# Tuning an antibody Fv against a PilZ domain-containing protein

Target, a PilZ domain-containing protein from Alphaproteobacteria: MRPCVNFGSNLAYSEIRREGREDVYYRARAFGPDAKQLNFIIVNISPHGLMARCDDAFETGARIRVVLPHAGTVVADVRWALGGRIGCQFERAIDLASYYELISTMVKAK

Starting antibody Fv: VH: EVQLVESGGGLVKPGGSLKLSCTASGFTISNSMMSWVRQTPEKRLEWVAFIITKIDQKYYPDTVKGRFTISRDNAENTLYLQMSSLKSEDTAIYYCARVRKLLPDYWGLGTTLTVSS VL: DIQMTQSPSSLSASLGGRVTITCKASQDIYNRLAWYQHKPGKGPRLLIHYTNKLQPGIPSRFSGSGSGRDYSFSISNLEPEDVATYYCLQVYMSISFGAGTKLELK

In silico complex, binder last:
């Protein structure tokens, strides 16, 4: 699946995804622009953004709040929504110290 | 008491290979984050490998990517660094470290690698 | 990568005195900076994390400050055991050390 718009943003997201992306399956507390709690399952994440399963409709640029382990509540800008999934970029990247603790929680032990 | 003991250093010619070991006591590496950090002859410290052992996720800087491999044996509580295609620039004292929030908080005494013709 | 410029490379100070070491990052690192002490024959020792938070057991004569790109580390009331090389470490979006500062007593 490939985003059709936001070429510059999508390219940067793709490069970050390639370098630091982790596949996960993590149900997170998340809240839409109206503070309504969302059904939100993160399916991949990087320090710069995430992709989640979410049935709610959002326009590009909508801001959602996502509660992440070790990183607290972060603000994520919706970059695309298609087929029950959304791709988001964090307003502020998660520092790597918090991020590695976060993925150690989100990824199952091996 | 946390202790880390590195071993396996030595003299190797350019292009050679060597495997370092680090035996941990006082904690279990399978539930930890672990790293290899080296000190060059110029006294610079450089990160060279990082592992989140619980989930087997491994990370390397570009300078060693494809040449160095971090690994472990959980039953022996031992961390490894497999190094290949060694260069003179890899000459250093290699430290094993436990990591929390990306900060090495316990270090071993180090083991020395010399890469020389 | 984020480069750390640590200054000075070496310094000499009197027992009981005070020294300050600086690290400048090539970009903002949002206080994700730590300070280490390294003595020959031992592994480095973590002194300070998150700019100014002392590790348990570290004397209060060690201190850190800074923000953005500019960070400082100070030792007051210098003691003989403070003879060492000191390194900053940033852990914001990558991992990089400063070049180190060798401290000697006069």
């Amino acid at each position: 699946m490939r985003p059709c718009v936001n070429f510059g943003s999508n390219l940067a997201y793709s490069e970050i995804r390639r370098e630091g992306r982790e596949d996960v399956y993590y149900r997170a507390r998340a809240f839409g622009p109206d503070a309504k709690q969302l059904n939100f399952i993160i399916v991949n994440i990087s320090p710069h953004g995430l992709m989640a399963r979410c049935d709610d409709a959002f326009e590009t640029g909508a801001r959602i709040r996502v509660v992440l382990p070790h990183a607290g509540t972060v603000v994520a800008d919706v970059r695309w929504a298609l087929g029950g999934r959304i791709g988001c970029q964090f307003e502020r990247a998660i520092d790597l110290a918090s991020y590695y603790e976060l993925i150690s929680t989100m990824v199952k032990a091996k | 008491e946390v202790q880390l003991v590195e071993s396996g250093g030595g003299l190797v010619k350019p292009g050679g290979s060597l495997k370092l070991s680090c035996t941990a006591s006082g904690f279990t590496i399978s539930n930890s984050m672990m790293s290899w950090v080296r000190q060059t002859p110029e006294k610079r410290l450089e990160w060279v490998a990082f592992i989140i052992t619980k989930i087997d996720q491994k990370y390397y800087p570009d300078t060693v990517k494809g040449r160095f491999t971090i690994s472990r044996d959980n039953a022996e509580n031992t961390l490894y660094l497999q190094m290949s295609s060694l260069k003179s620039e890899d000459t250093a004292i290699y430290y094993c470290a436990r990591v929390r929030k990306l900060l090495p908080d316990y270090w071993g005494l180090g083991t020395t690698l010399t890469v020389s013709s | 990568d984020i480069q750390m410029t640590q200054s000075p490379s070496s310094l000499s100070a009197s027992l009981g005195g005070r020294v300050t070491i600086t690290c400048k990052a090539s970009q903002d690192i949002y206080n994700r900076l730590a300070w280490y002490q390294h003595k020959p024959g031992k592994g480095p020792r973590l002194l300070i994390h998150y700019t100014n938070k002392l590790q348990p057991g570290i004397p209060s004569r060690f201190s850190g400050s800074g923000s953005g790109r500019d960070y400082s580390f100070s030792i007051s009331n210098l003691e003989p055991e403070d003879v060492a090389t000191y390194y900053c470490l940033q852990v914001y979006m990558s991992i990089s050390f400063g070049a180190g500062t060798k401290l000697e007593l006069k």

The site comprised a helical stretch of the target (Leu96 to Thr105), the loops flanking it, and nearby Glu22, Asp23 and His48. Heavy-chain residues surrounded target Tyr100, while the light chain met Ala93, Asp95 and Leu96. Numbering runs sequentially along each chain, without an antibody scheme.

All structures and outcomes here were model predictions, with no experiment behind them. Each design was built on and compared with the template, the best design up to that point.

## 1. Heavy 55 and light 92

Heavy p.Ile55Leu with light p.Tyr92Thr was predicted to destabilize the complex severely. No reliable binding arrangement emerged. Heavy Ile55 had rested against target Ile103 and Val107, and light Tyr92 against Asp95, so either fit may have been spoiled.

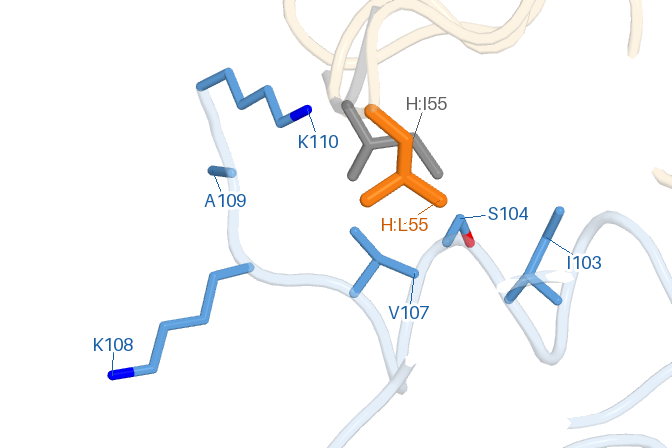
Heavy p.Ile55Leu overlaid on the template pose near target Ile103 and Val107, with the old side chain gray, the new orange and the target blue. The close-ups each come from a single predicted structure, whose polar contacts are dashed; the discussion ignores those that don't recur across predictions.

## 2. Heavy 33 and 101

Heavy p.Met33Phe plus p.Lys101Arg came out ahead in the prediction and became the template. Heavy Phe33 kept methionine's contacts with target Tyr100 and Glu101 and added Ser104, plausibly because a ring covers more of the helix. Heavy Arg101 traded target Glu101 for contact with Ala97 and a hydrogen bond to Ser98.

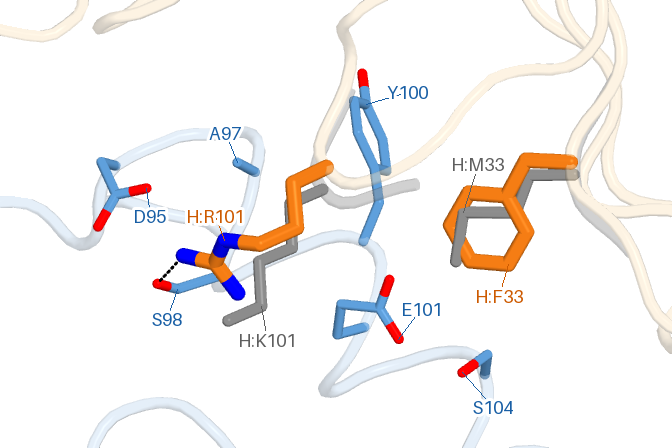
Heavy p.Met33Phe and p.Lys101Arg beside target Ala97, Ser98, Tyr100, Glu101 and Ser104.

## 3. Heavy 52, 54, 59 and 101

With heavy p.Ile52Phe, p.Lys54Arg, p.Tyr59His and p.Arg101Asn, the modelled interaction got far weaker. The Fv could not be placed reliably. Heavy Ile52 and Tyr59 had both flanked target Tyr100, but four simultaneous swaps left the cause open.

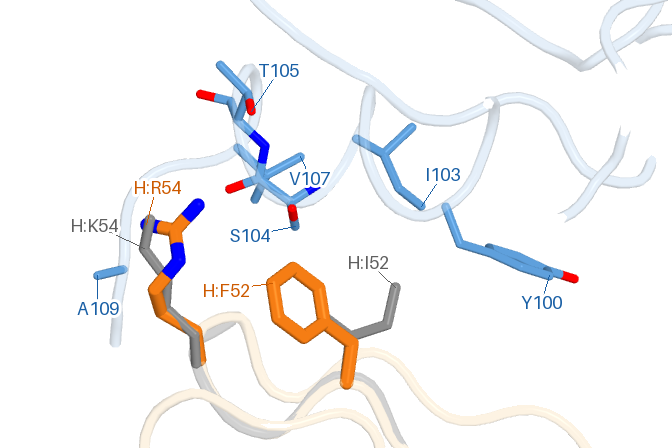
Heavy p.Lys54Arg and p.Ile52Phe overlaid on the template pose near target Tyr100, Ser104 and Ala109.

## 4. Heavy 50 and 102

Heavy p.Phe50Val and p.Leu102Tyr were predicted to diminish binding sharply, leaving no dependable docking. Both original residues touched target Tyr100, and heavy Leu102 also met Leu96 and Ala97. Valine may have left a gap, or tyrosine may have crowded the helix.

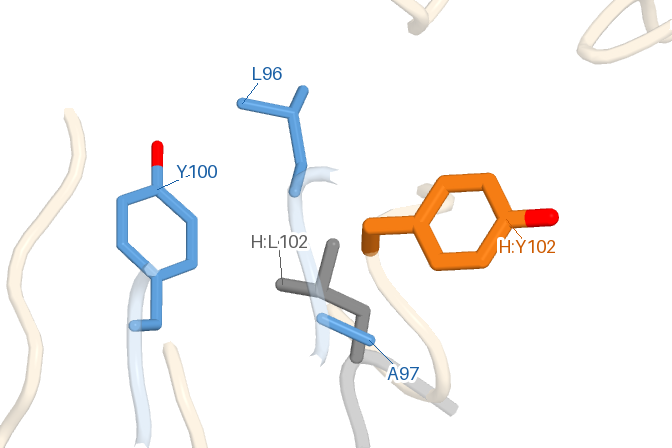
Heavy p.Leu102Tyr with target Leu96, Ala97 and Tyr100.

## 5. Heavy 33 and light 92

The design carrying heavy p.Phe33Val and light p.Tyr92Asn was expected to be a much weaker binder. Its placement was uncertain. Both swaps removed rings, one over target Tyr100 and one beside Asp95, probably sacrificing buried surface.

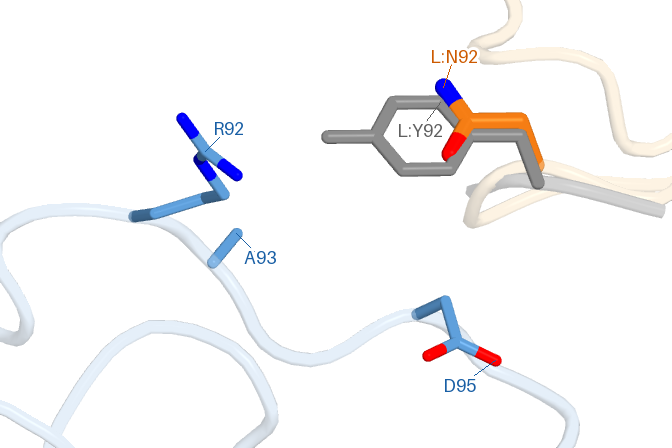
Light p.Tyr92Asn overlaid on the template pose near target Arg92, Ala93 and Asp95.

## 6. Heavy 50 and 55

Heavy p.Phe50Ser with p.Ile55Leu fell far behind in the prediction, without a credible complex. Small, polar serine would cover target Tyr100 poorly. Leucine branches differently from isoleucine and might not fit against target Ile103 and Val107, though it was never tried alone.

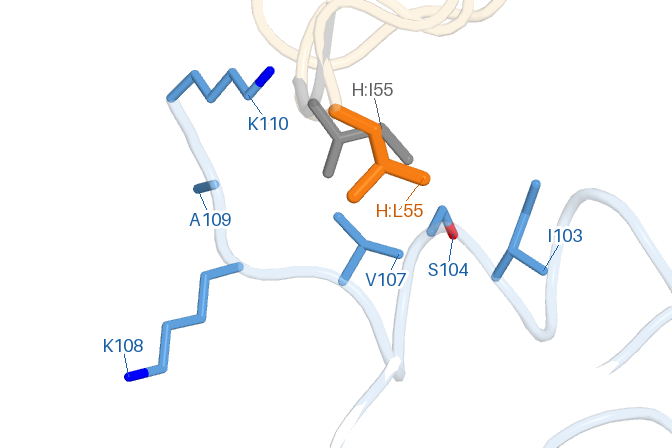
Heavy p.Ile55Leu overlaid on the template pose near target Ile103, Ser104 and Val107.

## 7. Heavy 52 and light 32

Combining heavy p.Ile52Phe and light p.Arg32Lys was predicted to destabilize the complex greatly. No trustworthy orientation remained. Phenylalanine may be too bulky beside target Tyr100, and lysine, although positive, may not reproduce arginine's salt bridge to target Asp95.

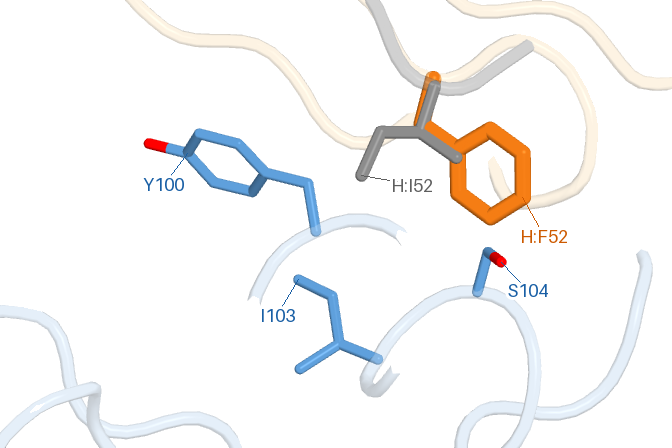
Heavy p.Ile52Phe overlaid on the template pose near target Tyr100, Ile103 and Ser104.

## 8. Heavy 50, 52 and 102, and light 94

The modelled interaction became much weaker after heavy p.Phe50Leu, p.Ile52Lys and p.Leu102Phe with light p.Ser94Asn. Docking was again unresolved. Light Ser94 had only grazed target Leu96, so the likelier trouble was remaking the hydrophobic cluster around target Tyr100, including putting a charge into it.

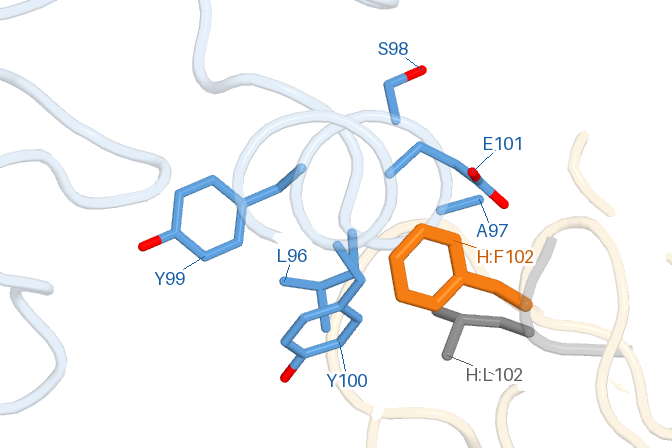
Heavy p.Leu102Phe overlaid on the template pose near target Leu96, Ala97 and Tyr100.

## 9. Heavy 57 and light 30

Heavy p.Gln57Arg and light p.Tyr30Arg were predicted to boost binding, and both were carried forward. Heavy Arg57 turned a hydrogen bond with target Glu22 into a salt bridge, a plausible source of the gain. Light Arg30 touched target Arg92, where tyrosine had made no steady contact, but this brought like charges together.

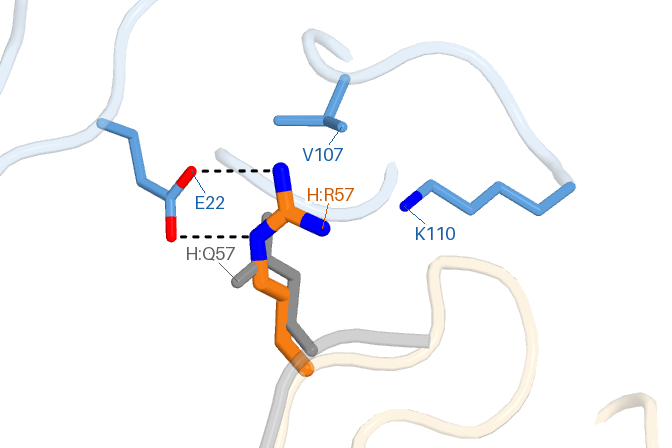
Heavy p.Gln57Arg with target Glu22, Val107 and Lys110.

## 10. Heavy 33 and light 91

Heavy p.Phe33Asp plus light p.Val91Leu came out far behind in the prediction. Neither new residue held a steady contact, and the Fv shifted, pulling heavy Phe50 off target Tyr100. Aspartate probably suited this spot poorly, replacing a ring with a negative charge near target Glu101.

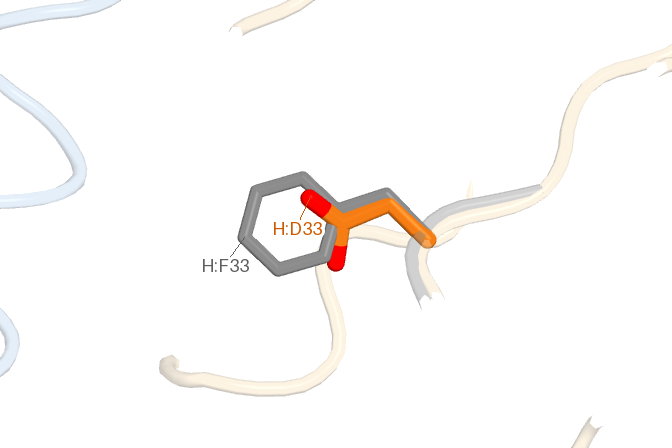
Heavy p.Phe33Asp with the old binder overlaid on the new pose and no target residue near enough to draw.

## 11. Heavy 55 and 59, and light 32 and 92

Heavy p.Ile55Phe and p.Tyr59Phe, together with light p.Arg32Phe and p.Tyr92Arg, were predicted to diminish binding drastically. The model found no convincing arrangement. Phenylalanine at light 32 could not form the salt bridge to target Asp95, though the other swaps may also have hurt.

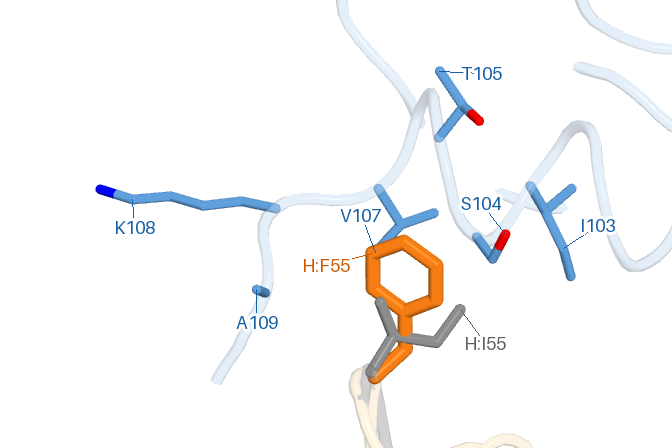
Heavy p.Ile55Phe overlaid on the template pose near target Ile103, Ser104 and Val107.

## 12. Heavy 54 and light 93

Heavy p.Lys54Arg with light p.Met93Leu was predicted to stabilize the complex, giving a new template. Heavy Arg54 added hydrogen bonds to the backbone of target Ser104 and Val107; its guanidinium group suits the carbonyls exposed where a helix ends. Light Leu93 simply kept the contact with target Ala93. Heavy Arg57 also reached the target Asp23 backbone. In hindsight, arginine at 54 was probably not what sank design 3.

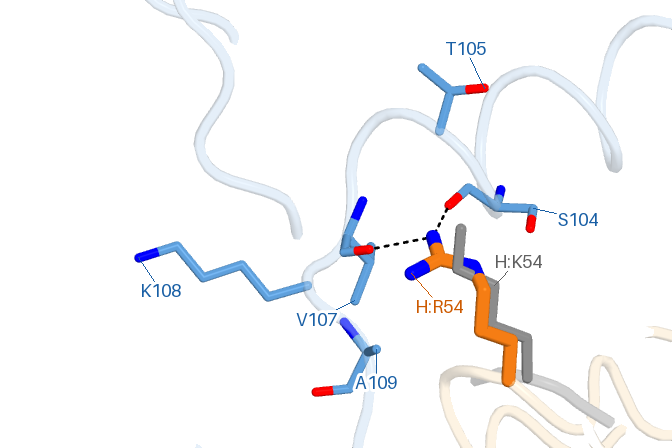
Heavy p.Lys54Arg with target Ser104, Val107 and Ala109.

## 13. Heavy 53 and 56, and light 52 and 91

With heavy p.Thr53Val and p.Asp56Asn and light p.Asn52Ser and p.Val91Ile, the modelled interaction got stronger, and all four entered the template. Their own contacts did not explain why, since the new residues at most brushed the target. Heavy framework Arg72 gained a hydrogen bond to the target Lys110 backbone, so the effect may have been indirect.

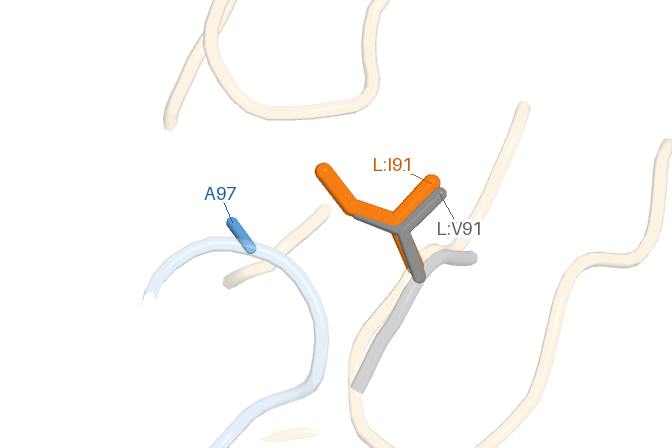
Light p.Val91Ile beside target Ala97.

## 14. Heavy 57 and 102

Heavy p.Arg57Tyr and p.Leu102Gly gave what was expected to be a far weaker binder. Heavy Tyr57 lay against target Glu22, Tyr100 and Ile103 but lost the salt bridge and the bond to Asp23. Glycine, lacking a side chain, gave up target Leu96 and Tyr100 and only skimmed Ala97.

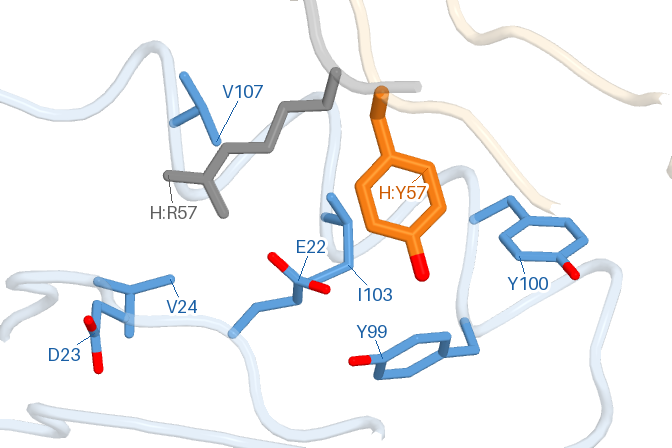
Heavy p.Arg57Tyr with target Glu22, Asp23, Tyr100 and Ile103.

## 15. Heavy 101 and light 30

Heavy p.Arg101Ser with light p.Arg30Lys came out about level in the prediction, and the template stayed. The hydrogen bond to target Ser98 and the contact with target Arg92 both vanished. Unless the effects cancelled, these arginines mattered little, pointing to heavy Phe33 and Arg57 for the gains in designs 2 and 9.

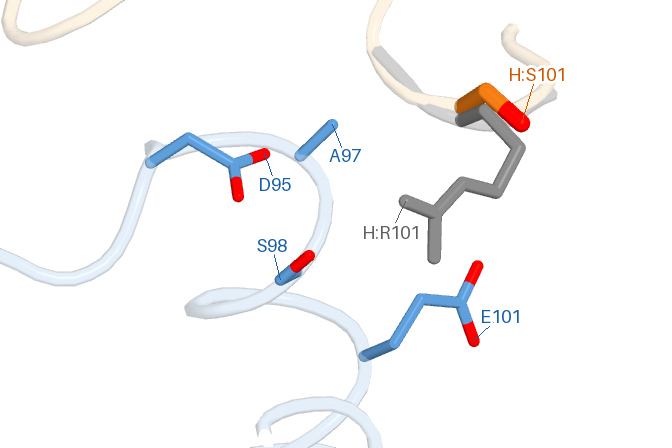
Heavy p.Arg101Ser near target Ala97, Ser98 and Glu101.

## 16. Heavy 57 and light 30

Heavy p.Arg57Tyr plus light p.Arg30Tyr was predicted to diminish binding. Light Tyr30 still touched target Arg92, but the salt bridge to target Glu22 was lost again, as was heavy Tyr59's hydrogen bond to it. The drop was smaller than in design 14, suggesting that removing heavy Leu102 had added to the damage there.

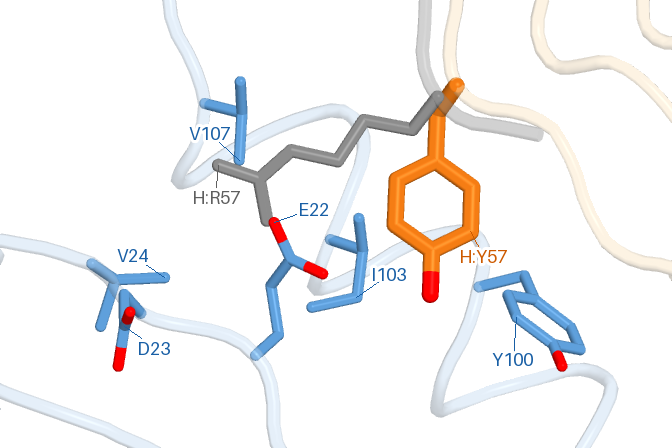
Heavy p.Arg57Tyr near target Glu22, Asp23, Tyr100 and Val107.

## 17. Heavy 50 and 54

After heavy p.Phe50Trp and p.Arg54Lys, the modelled interaction got weaker. Tryptophan still met target Tyr100, while lysine kept the backbone bond to Ser104 but lost the one to Val107. That fit a preference for arginine, although the larger ring may have contributed.

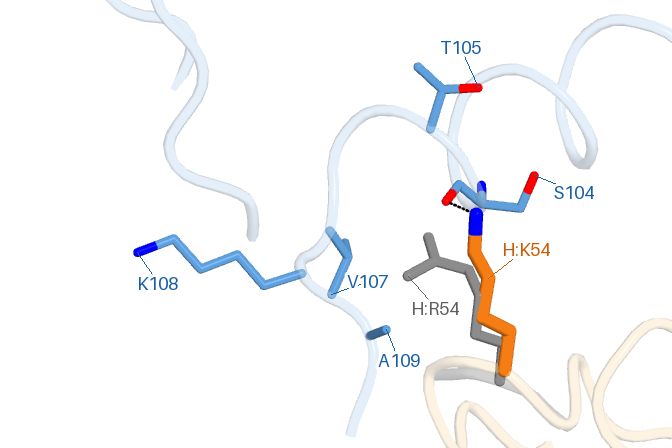
Heavy p.Arg54Lys with target Ser104, Val107 and Ala109.

## The best design and what the target wants

Design 13, which included the swaps from designs 2, 9 and 12, was best overall. It came out far ahead of the start in the prediction, with a confidently modelled interface.

Final sequence: VH: EVQLVESGGGLVKPGGSLKLSCTASGFTISNSFMSWVRQTPEKRLEWVAFIIVRINRKYYPDTVKGRFTISRDNAENTLYLQMSSLKSEDTAIYYCARVRRLLPDYWGLGTTLTVSS VL: DIQMTQSPSSLSASLGGRVTITCKASQDIRNRLAWYQHKPGKGPRLLIHYTSKLQPGIPSRFSGSGSGRDYSFSISNLEPEDVATYYCLQIYLSISFGAGTKLELK

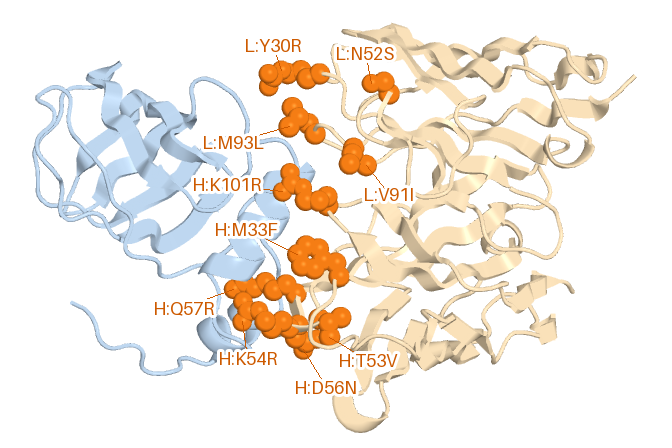
The final complex, with the target pale blue, the binder pale orange and side chains changed from the start as orange spheres.

Swaps always came in groups, so individual preferences remained inferences. The predictions favored a close hydrophobic fit around target Tyr100, using phenylalanine at heavy 33 and 50, isoleucine at 52, tyrosine at 59 and leucine at 102, with heavy Ile55 against target Ile103 and Val107.

Around that core, they favored arginine at heavy 57 for target Glu22, at heavy 54 for the backbone at the helix end, and at light 32 for target Asp95, alongside light Tyr92. Heavy 101 and light 30 appeared more forgiving.

The predictions argued against shrinking the core rings, putting charge at heavy 33 or 52, or replacing the aliphatic residues at heavy 52, 55 and 102 with aromatics.